# Tuning a nanobody against a 14-3-3 domain-containing protein

The target is a 14-3-3 domain-containing protein: MTETMLDCSDKVTESKVELVQLAKLAEQAERYDDMAESMKKVTEFGDELSNEERNLLSVAYKNVVGARRSSSRVLSSIEQKAEGEKKTKTKEYREKIESELRHISKGVLNLLDKFLIPKAGTPDSKVFYLKMKGDYYRYLAEISSGDELTDVVDKSQQSYQEAFGLNAANSSDLAWSYT

The starting nanobody, numbered sequentially rather than by an antibody scheme: EVQLVESGGGLVQPGGSLRLSCAASGRISRIEMAAWYRQAPGKGRELVAGIFEGDGTNYADSVKGRFTISRDNAKNTLYLQMNSLRPEDTAVYYCVALLEVYDEDRPGSTVLKVYWGQGTLVTVSS

Here is the predicted structure of the unmutated complex.
Amino acid sequence: MTETMLDCSDKVTESKVELVQLAKLAEQAERYDDMAESMKKVTEFGDELSNEERNLLSVAYKNVVGARRSSSRVLSSIEQKAEGEKKTKTKEYREKIESELRHISKGVLNLLDKFLIPKAGTPDSKVFYLKMKGDYYRYLAEISSGDELTDVVDKSQQSYQEAFGLNAANSSDLAWSYT
Amino acid sequence: EVQLVESGGGLVQPGGSLRLSCAASGRISRIEMAAWYRQAPGKGRELVAGIFEGDGTNYADSVKGRFTISRDNAKNTLYLQMNSLRPEDTAVYYCVALLEVYDEDRPGSTVLKVYWGQGTLVTVSS
């Protein structure tokens, strides 16, 4: 049976339904990295997410980035009290965690910009995704300083304001007929 | 179960003031972000004011300096203080909020959902 690879072939063989099911199982098992990877694959199909899928994606990444945010705060506290070699080692580990946090946050922002926001078909989904975009820029701001801090704070606030169309140049763009 | 309920609308003379309230009721954790919209007779809905993470606010140009959005997280209530009212402010005012609600399918967890109120009428007439 040399053609087993042709039957089910690649990792892409998981359907959207199967990936959603896997995300739900991963949540129950407290495996949030697996949960986020499943929902990332669902998102990368390029279709608009259902309310359920949108919430699963948000929960997954909130936990994944939340673990790094929590670790970063703990390490910052330890670092401030530490001296000598312990302070140096603590700083190195904190920088590793911050690198992970930055990578995760930029990954979520890429999904939002490339797949989620362009496909948002309702004002409700746009509010959801633009709030999420604001959040992940805010998480970057928590580990940023100087010019980078100013930049990500501005992007965070712009994203939150855009969620309800409070951009002065585009306030009428989000006028809707919900009736 | 979860609802947004507006109140505080009514008839007021030009130059007067009103304070609209929007109470979030039901099993909610908090208001994440919120806004007020209005719809004048024969017109589309327009955004009036929003309040965002970190209590950042923004306003439509037509209401800047006259209207103030705020929230009370302890009461899960959103407010719109409207001063120096003009006949052009006559509209049905709607609140919208992104609420963190308790997830019935995942006990101990919360989910973000968008809710709309049913509106409250403000009439500014001499």

Nothing here has been measured; all structures and effects on binding are a model's predictions.

## 1. Leu98 to Gln

With Leu98 to Gln in the binder's CDR3, predicted affinity moves downward. Neither molecule docks convincingly, so contacts cannot tell us why an amide fares worse than leucine. The starting design remains the reference.

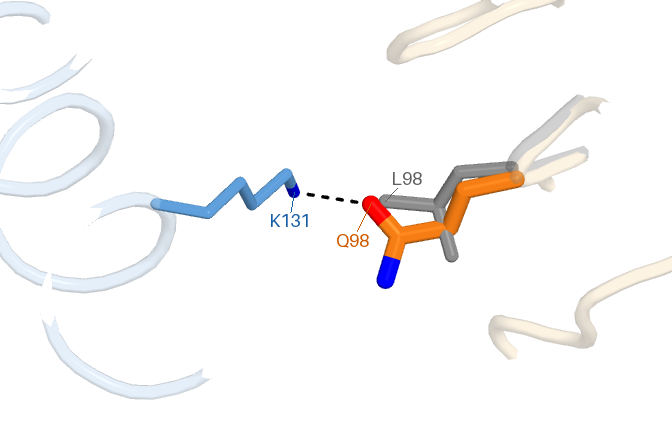
Leu98 to Gln near target Lys131, with the old binder laid onto the new pose (old side chain gray, new orange, target residues blue). The close-ups each come from a single predicted structure, whose polar contacts are dashed; the discussion ignores those that don't recur across predictions.

## 2. Ala34 to Leu

For Ala34 to Leu in CDR1, the model reports impaired binding. The added bulk may be hard to accommodate, but with no reliable pose on either side that is a guess. Alanine stays.

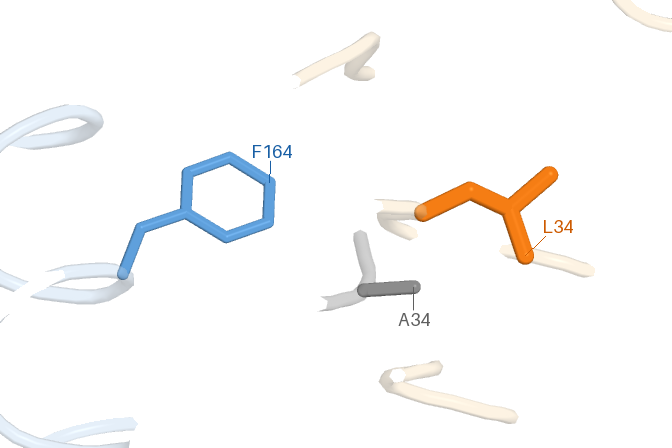
Ala34 to Leu, with target Phe164.

## 3. Met33 to Ala, Gly56 to Val, Val114 to Leu

The variant carrying Met33 to Ala, Gly56 to Val and Val114 to Leu gains a great deal of predicted affinity. A defined pose emerges, with Ala33 in CDR1 against target Phe164, Val56 in CDR2 against target Tyr160, and Leu114 in CDR3 against target Asp124 and Val127. Aliphatic side chains plausibly suit these largely nonpolar helical contacts, though no replacement can take individual credit. All three enter the reference.

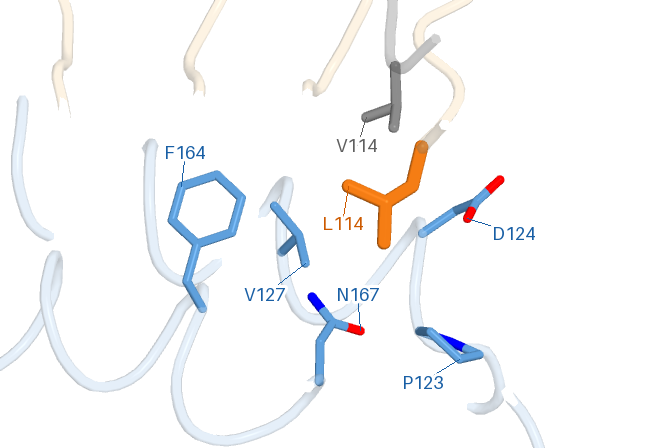
Val114 to Leu, with target Pro123, Asp124 and Val127.

## 4. Thr57 to Ile, Leu98 to Trp, Leu112 to Asn

Under Thr57 to Ile, Leu98 to Trp and Leu112 to Asn, computed affinity falls steeply. In the reference, Thr57 only grazes target Gln157, Leu98 rests on target Val127, and Leu112 meets target Phe128 while making a backbone hydrogen bond to target Arg54. The variant has no dependable pose to reveal which change matters, and it is dropped.

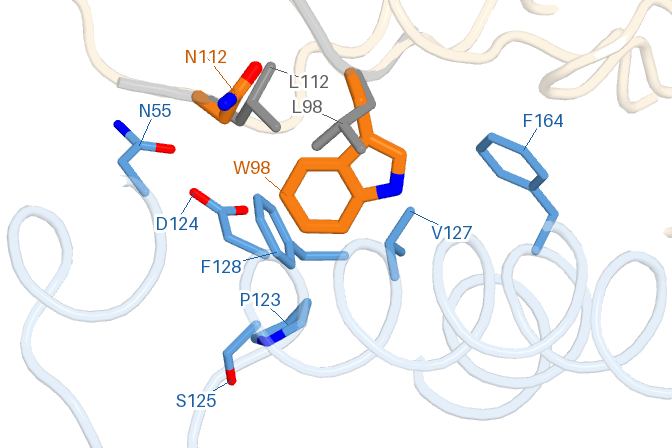
Leu98 to Trp and Leu112 to Asn, laid onto the earlier pose, with target Val127 and Phe128.

## 5. Asn58 to Tyr, Leu112 to Met, Leu114 to Ile

Given Asn58 to Tyr, Leu112 to Met and Leu114 to Ile, the model returns weaker binding. Met112 still meets target Phe128, but Tyr58 only brushes target Gln161, where asparagine packed, and Ile114 keeps target Val127 while losing Asp124. The pose shifts, separating binder Leu47 and Val56 from target Phe164 and Tyr160, respectively. That thinner packing may explain the loss, and the reference stands.

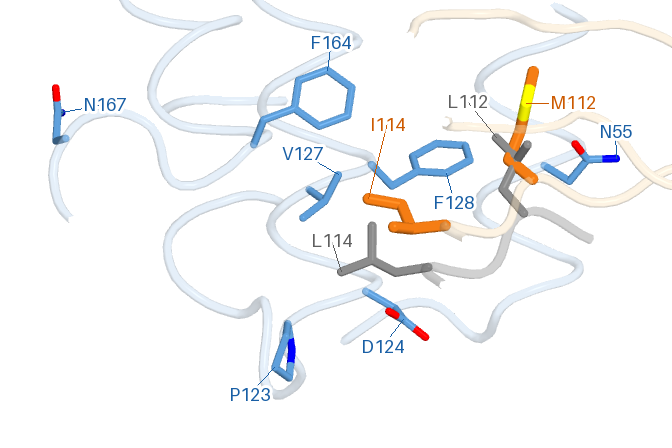
Leu114 to Ile and Leu112 to Met, with target Asp124, Val127 and Phe128.

## 6. Val111 to Glu

The Val111 to Glu variant roughly keeps its predicted affinity. This CDR3 valine skims target Asn51 and Asn55; glutamate settles against Asn55, and in the shifted pose binder Ser109 hydrogen-bonds to target Glu27. The polar surroundings seem to tolerate a charge without rewarding it, so valine stays.

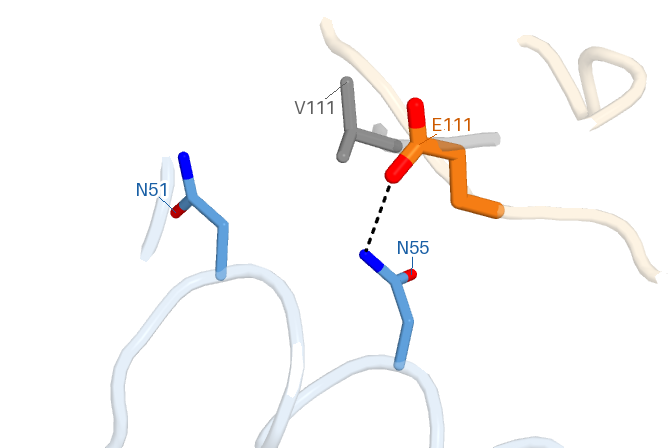
Val111 to Glu, with target Asn51 and Asn55.

## 7. Phe52 to Pro, Leu114 to Ile, Tyr115 to Trp

With Phe52 to Pro, Leu114 to Ile and Tyr115 to Trp, modelled affinity drops sharply, and the pose becomes uncertain. In the reference, Phe52 lies against target Tyr160 and Phe164, Leu114 covers target Asp124 and Val127, and Tyr115 scarcely reaches target Tyr178. Removing a ring from an aromatic cluster is a likely cost, though it is not isolated here. None is kept.

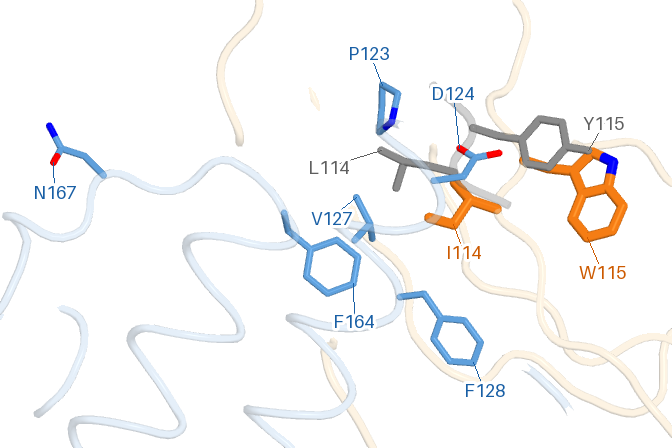
Leu114 to Ile and Tyr115 to Trp, with target Asp124, Val127 and Phe164.

## 8. Leu112 to Asn

For Leu112 to Asn alone, the model predicts improved binding. Asparagine keeps the contact with target Phe128, although the backbone hydrogen bond to target Arg54 is absent here. The benefit may be indirect: binder Glu53 gains a salt bridge to target Lys131, binder Leu98 reaches Phe128, and binder Glu32 withdraws from Lys131 and the like-charged target Asp135. Asn112 joins the reference, despite having been part of unsuccessful variant 4.

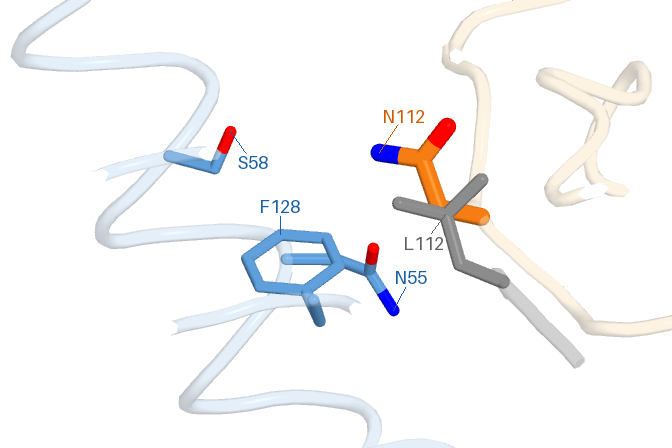
Leu112 to Asn, with target Asn55, Ser58 and Phe128.

## 9. Arg30 to Ser, Phe52 to Gly, Asn112 to Tyr

The variant combining Arg30 to Ser, Phe52 to Gly and Asn112 to Tyr loses much of its predicted affinity and cannot be placed reliably. It removes a likely repulsion between Arg30 and target Lys62, but also deletes the ring lying on target Tyr160, Ala163 and Phe164 and enlarges the residue facing target Phe128. Suspicion again falls on losing Phe52, without proof. The reference holds.

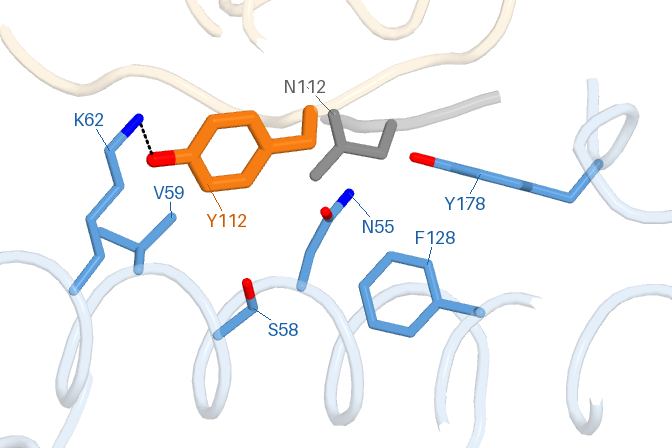
Asn112 to Tyr, with target Asn55, Lys62 and Phe128.

## 10. Asn58 to Leu

Under Asn58 to Leu in CDR2, predicted affinity moves upward. Asparagine hydrogen-bonds to target Gln157 and leans on Gln161; leucine gives up the bond, keeps Gln161 and adds target Tyr160. Covering that ring with an aliphatic side chain is probably worth more than the polar bond. The pose also adjusts, bringing binder Trp116 onto target Asn167. Leu58 is carried forward.

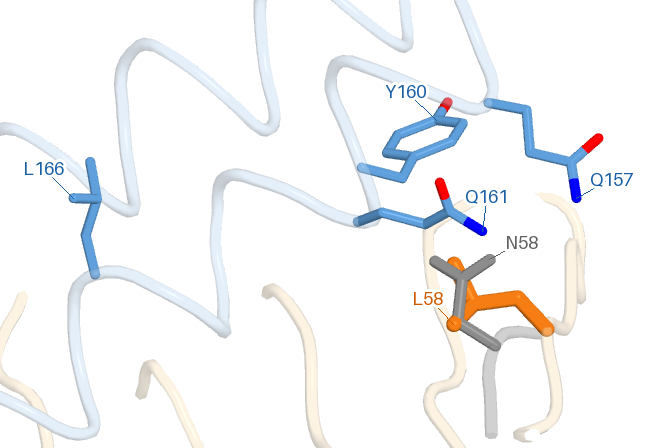
Asn58 to Leu, with target Gln157, Tyr160 and Gln161.

## 11. Leu98 to Phe

The model's verdict on Leu98 to Phe is severely impaired binding. Both side chains contact target Val127 and Phe128, but the larger ring appears to displace the binder. Its Ala33 and Val96 leave target Phe164, and its Glu53 loses target Lys131. New salt bridges, from binder Glu32 to target Lys62 and from Glu53 to target Arg69, evidently do not compensate. Leucine stays.

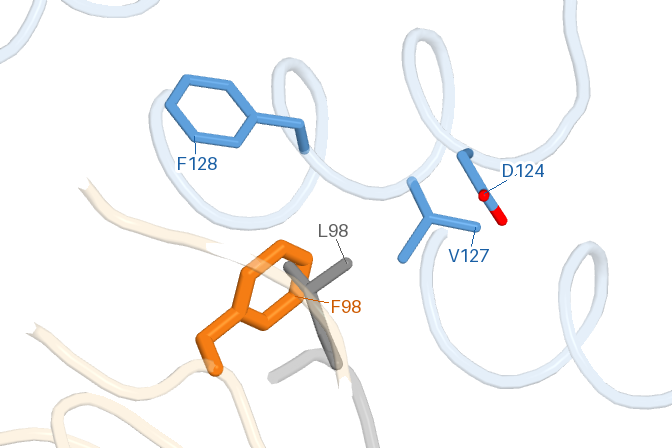
Leu98 to Phe, with target Asp124, Val127 and Phe128.

## 12. Arg30 to Asn, Ala33 to Tyr, Glu53 to Ser

The variant with Arg30 to Asn, Ala33 to Tyr and Glu53 to Ser suffers a large loss of computed affinity. It docks differently, with Tyr33 on target Tyr160 and Phe164 and Asn30 lacking a steady partner. Ser53 hydrogen-bonds to target Glu142, replacing glutamate's links to target Lys131 and Tyr139. Either the added bulk or the lost charge could be responsible, and the reference is unchanged.

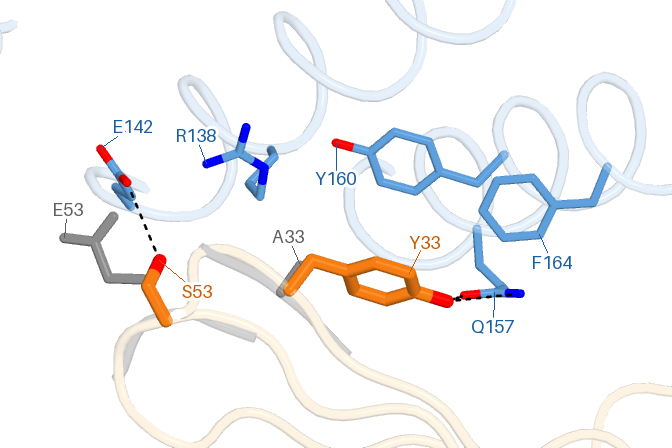
Glu53 to Ser and Ala33 to Tyr near target Glu142, Tyr160 and Phe164, with the old binder laid onto the new pose.

## 13. Arg30 to His

With Arg30 to His, expected affinity hardly moves. Histidine avoids the like-charge approach to target Lys62 but finds no stable contact. As the pose shifts, binder Glu53 pairs with Lys62 and loses its hydrogen bond to target Tyr139. These changes may cancel, or the repulsion may be minor. Arg30 remains.

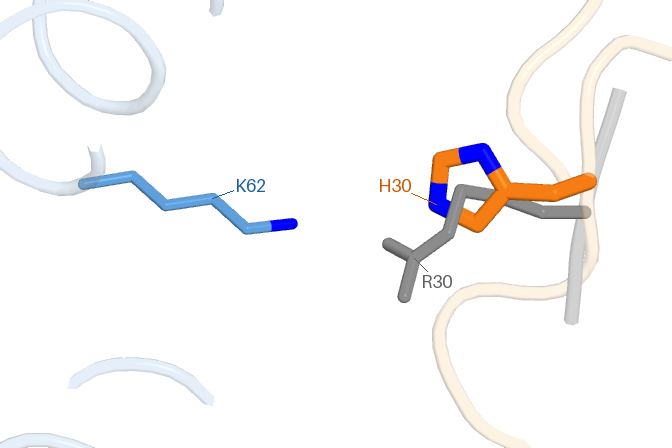
Arg30 to His, with target Lys62.

## 14. Val56 to Leu

For Val56 to Leu, the model gives much weaker binding. Valine sits against target Arg138 and Tyr160; leucine keeps Tyr160 but exchanges Arg138 for target Trp176 and Tyr178. The binder shifts, gaining some packing elsewhere while its Trp116 leaves target Asn167. These contacts do not explain so large a penalty. Valine is retained.

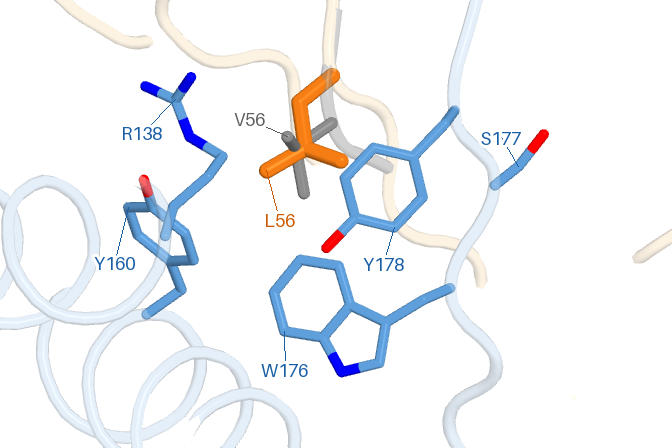
Val56 to Leu, with target Arg138, Tyr160, Trp176 and Tyr178.

## 15. Val96 to Arg

The Val96 to Arg variant gains predicted affinity. Both residues, at the base of CDR3, lie against target Phe164, and arginine's long, cationic side chain may suit that ring better. The pose also shifts, with binder Glu53 taking over from Val56 against target Arg138 and binder Trp116 leaving target Asn167, so the benefit need not be local. This becomes the reference.

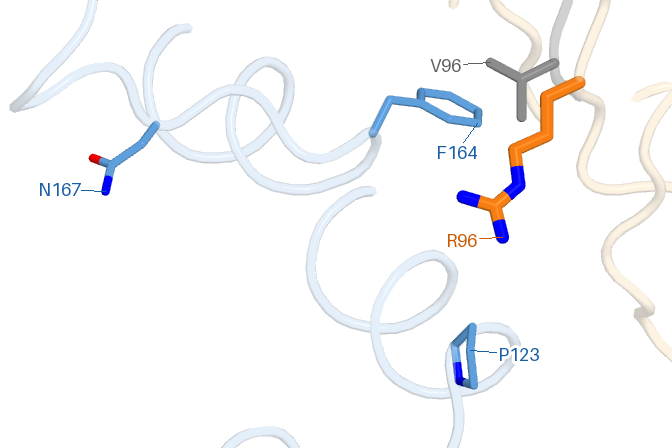
Val96 to Arg, with target Pro123, Phe164 and Asn167.

## 16. Ala35 to Lys

Under Ala35 to Lys, modelled affinity plunges. The alanine sits directly against target Phe164, and with lysine no credible pose remains. There is probably no room for a long, charged side chain on this side of the ring, so alanine stays.

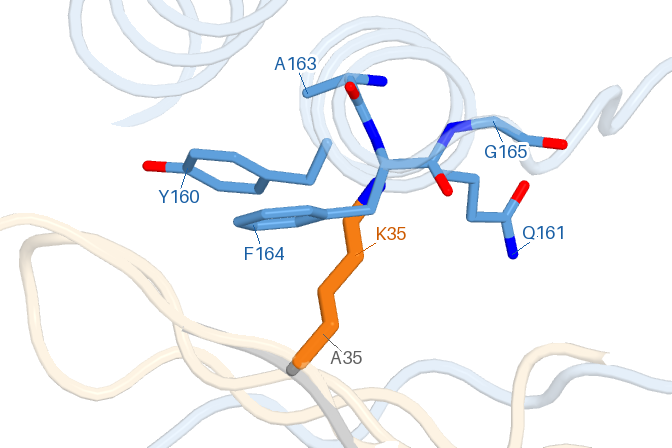
Ala35 to Lys, laid onto the earlier pose, with target Tyr160, Ala163 and Phe164.

## 17. Leu58 to Tyr

Given Leu58 to Tyr, the model reports poorer binding. Leucine nestles among target Tyr160, Gln161 and Trp176, whereas tyrosine contacts target Leu174 instead, suggesting that its ring does not fit the same niche. Binder Asn112 also loses the backbone hydrogen bond to target Arg54, which the reference has by now recovered. Leu58 is kept.

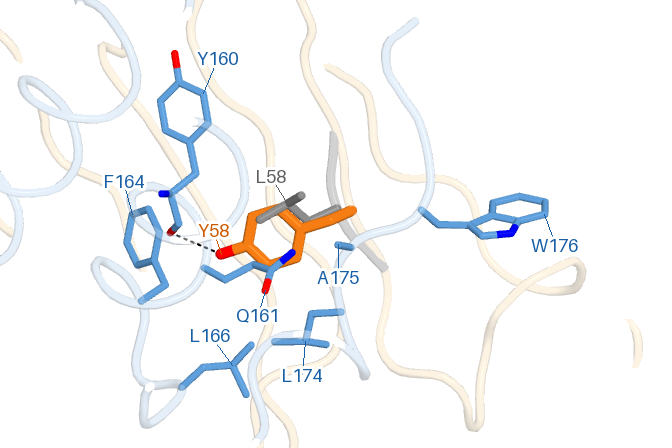
Leu58 to Tyr, with target Tyr160, Gln161, Leu174 and Trp176.

## 18. Leu58 to Gln, Asn112 to Leu, Leu114 to Val

The variant bearing Leu58 to Gln, Asn112 to Leu and Leu114 to Val loses predicted affinity heavily. Gln58 hydrogen-bonds to the backbone of target Gln157 but leaves Gln161, the backbone bond at position 112 moves from target Arg54 to Asn55, and the shorter Val114 loses target Pro123 and the backbone bond to Asp124. Binder Glu53 also parts from target Lys131. The blame cannot be apportioned, and the reference stands.

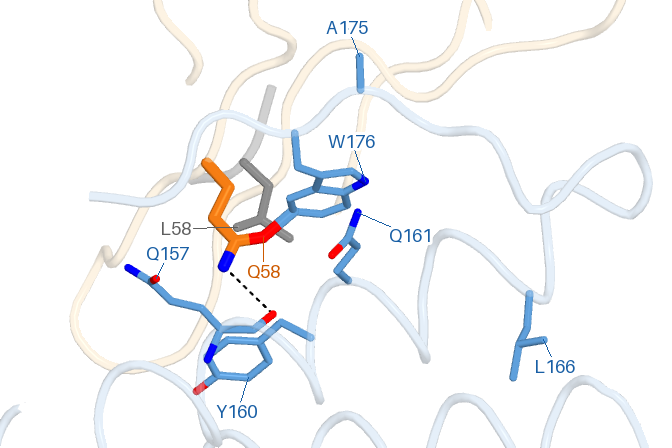
Leu58 to Gln, with target Gln157, Tyr160, Gln161 and Trp176.

## What this target wants

The best design is variant 15, which carries Ala33, Val56, Leu58, Arg96, Asn112 and Leu114 and is predicted to bind far better than the start, through a confidently modelled interface: EVQLVESGGGLVQPGGSLRLSCAASGRISRIEAAAWYRQAPGKGRELVAGIFEGDVTLYADSVKGRFTISRDNAKNTLYLQMNSLRPEDTAVYYCRALLEVYDEDRPGSTVNKLYWGQGTLVTVSS

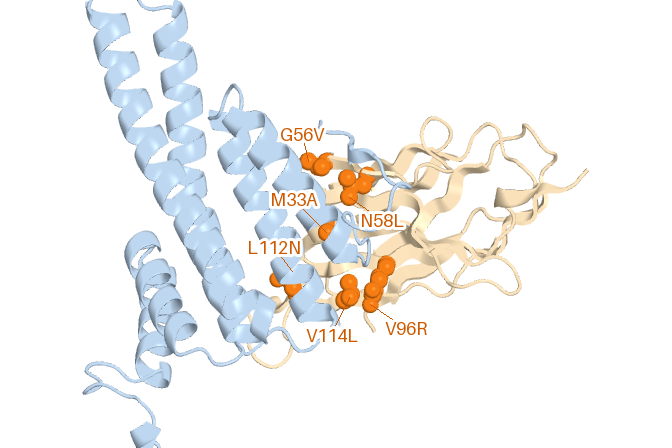
The final complex, with the target pale blue, the binder pale orange and side chains that differ from the start as orange spheres.

The predictions favor a close fit around the target's aromatic residues. Target Phe164 is surrounded by binder Ala33, Ala35, Phe52 and Arg96, together with framework Tyr37 and Leu47, while target Tyr160 is covered by binder Phe52, Val56 and Leu58. Single replacements support alanine at 35, valine at 56, leucine at 58 and arginine at 96. The case for a small residue at 33 and a ring at 52 rests on combined changes.

At target Val127 and Phe128, the model prefers binder Leu98 and Asn112, and probably Leu114. It also seems to favor an acid at binder position 53, which finally pairs with target Lys131 and Arg138 and hydrogen-bonds to Tyr139.

The predictions argue against added bulk at binder positions 35 and 56, and against aromatic or amide side chains in place of leucine at 58 and 98. The charge changes tried alone at 30 and 111 bring no clear computed gain, and new contacts elsewhere do not appear to repay lost packing on target Phe164.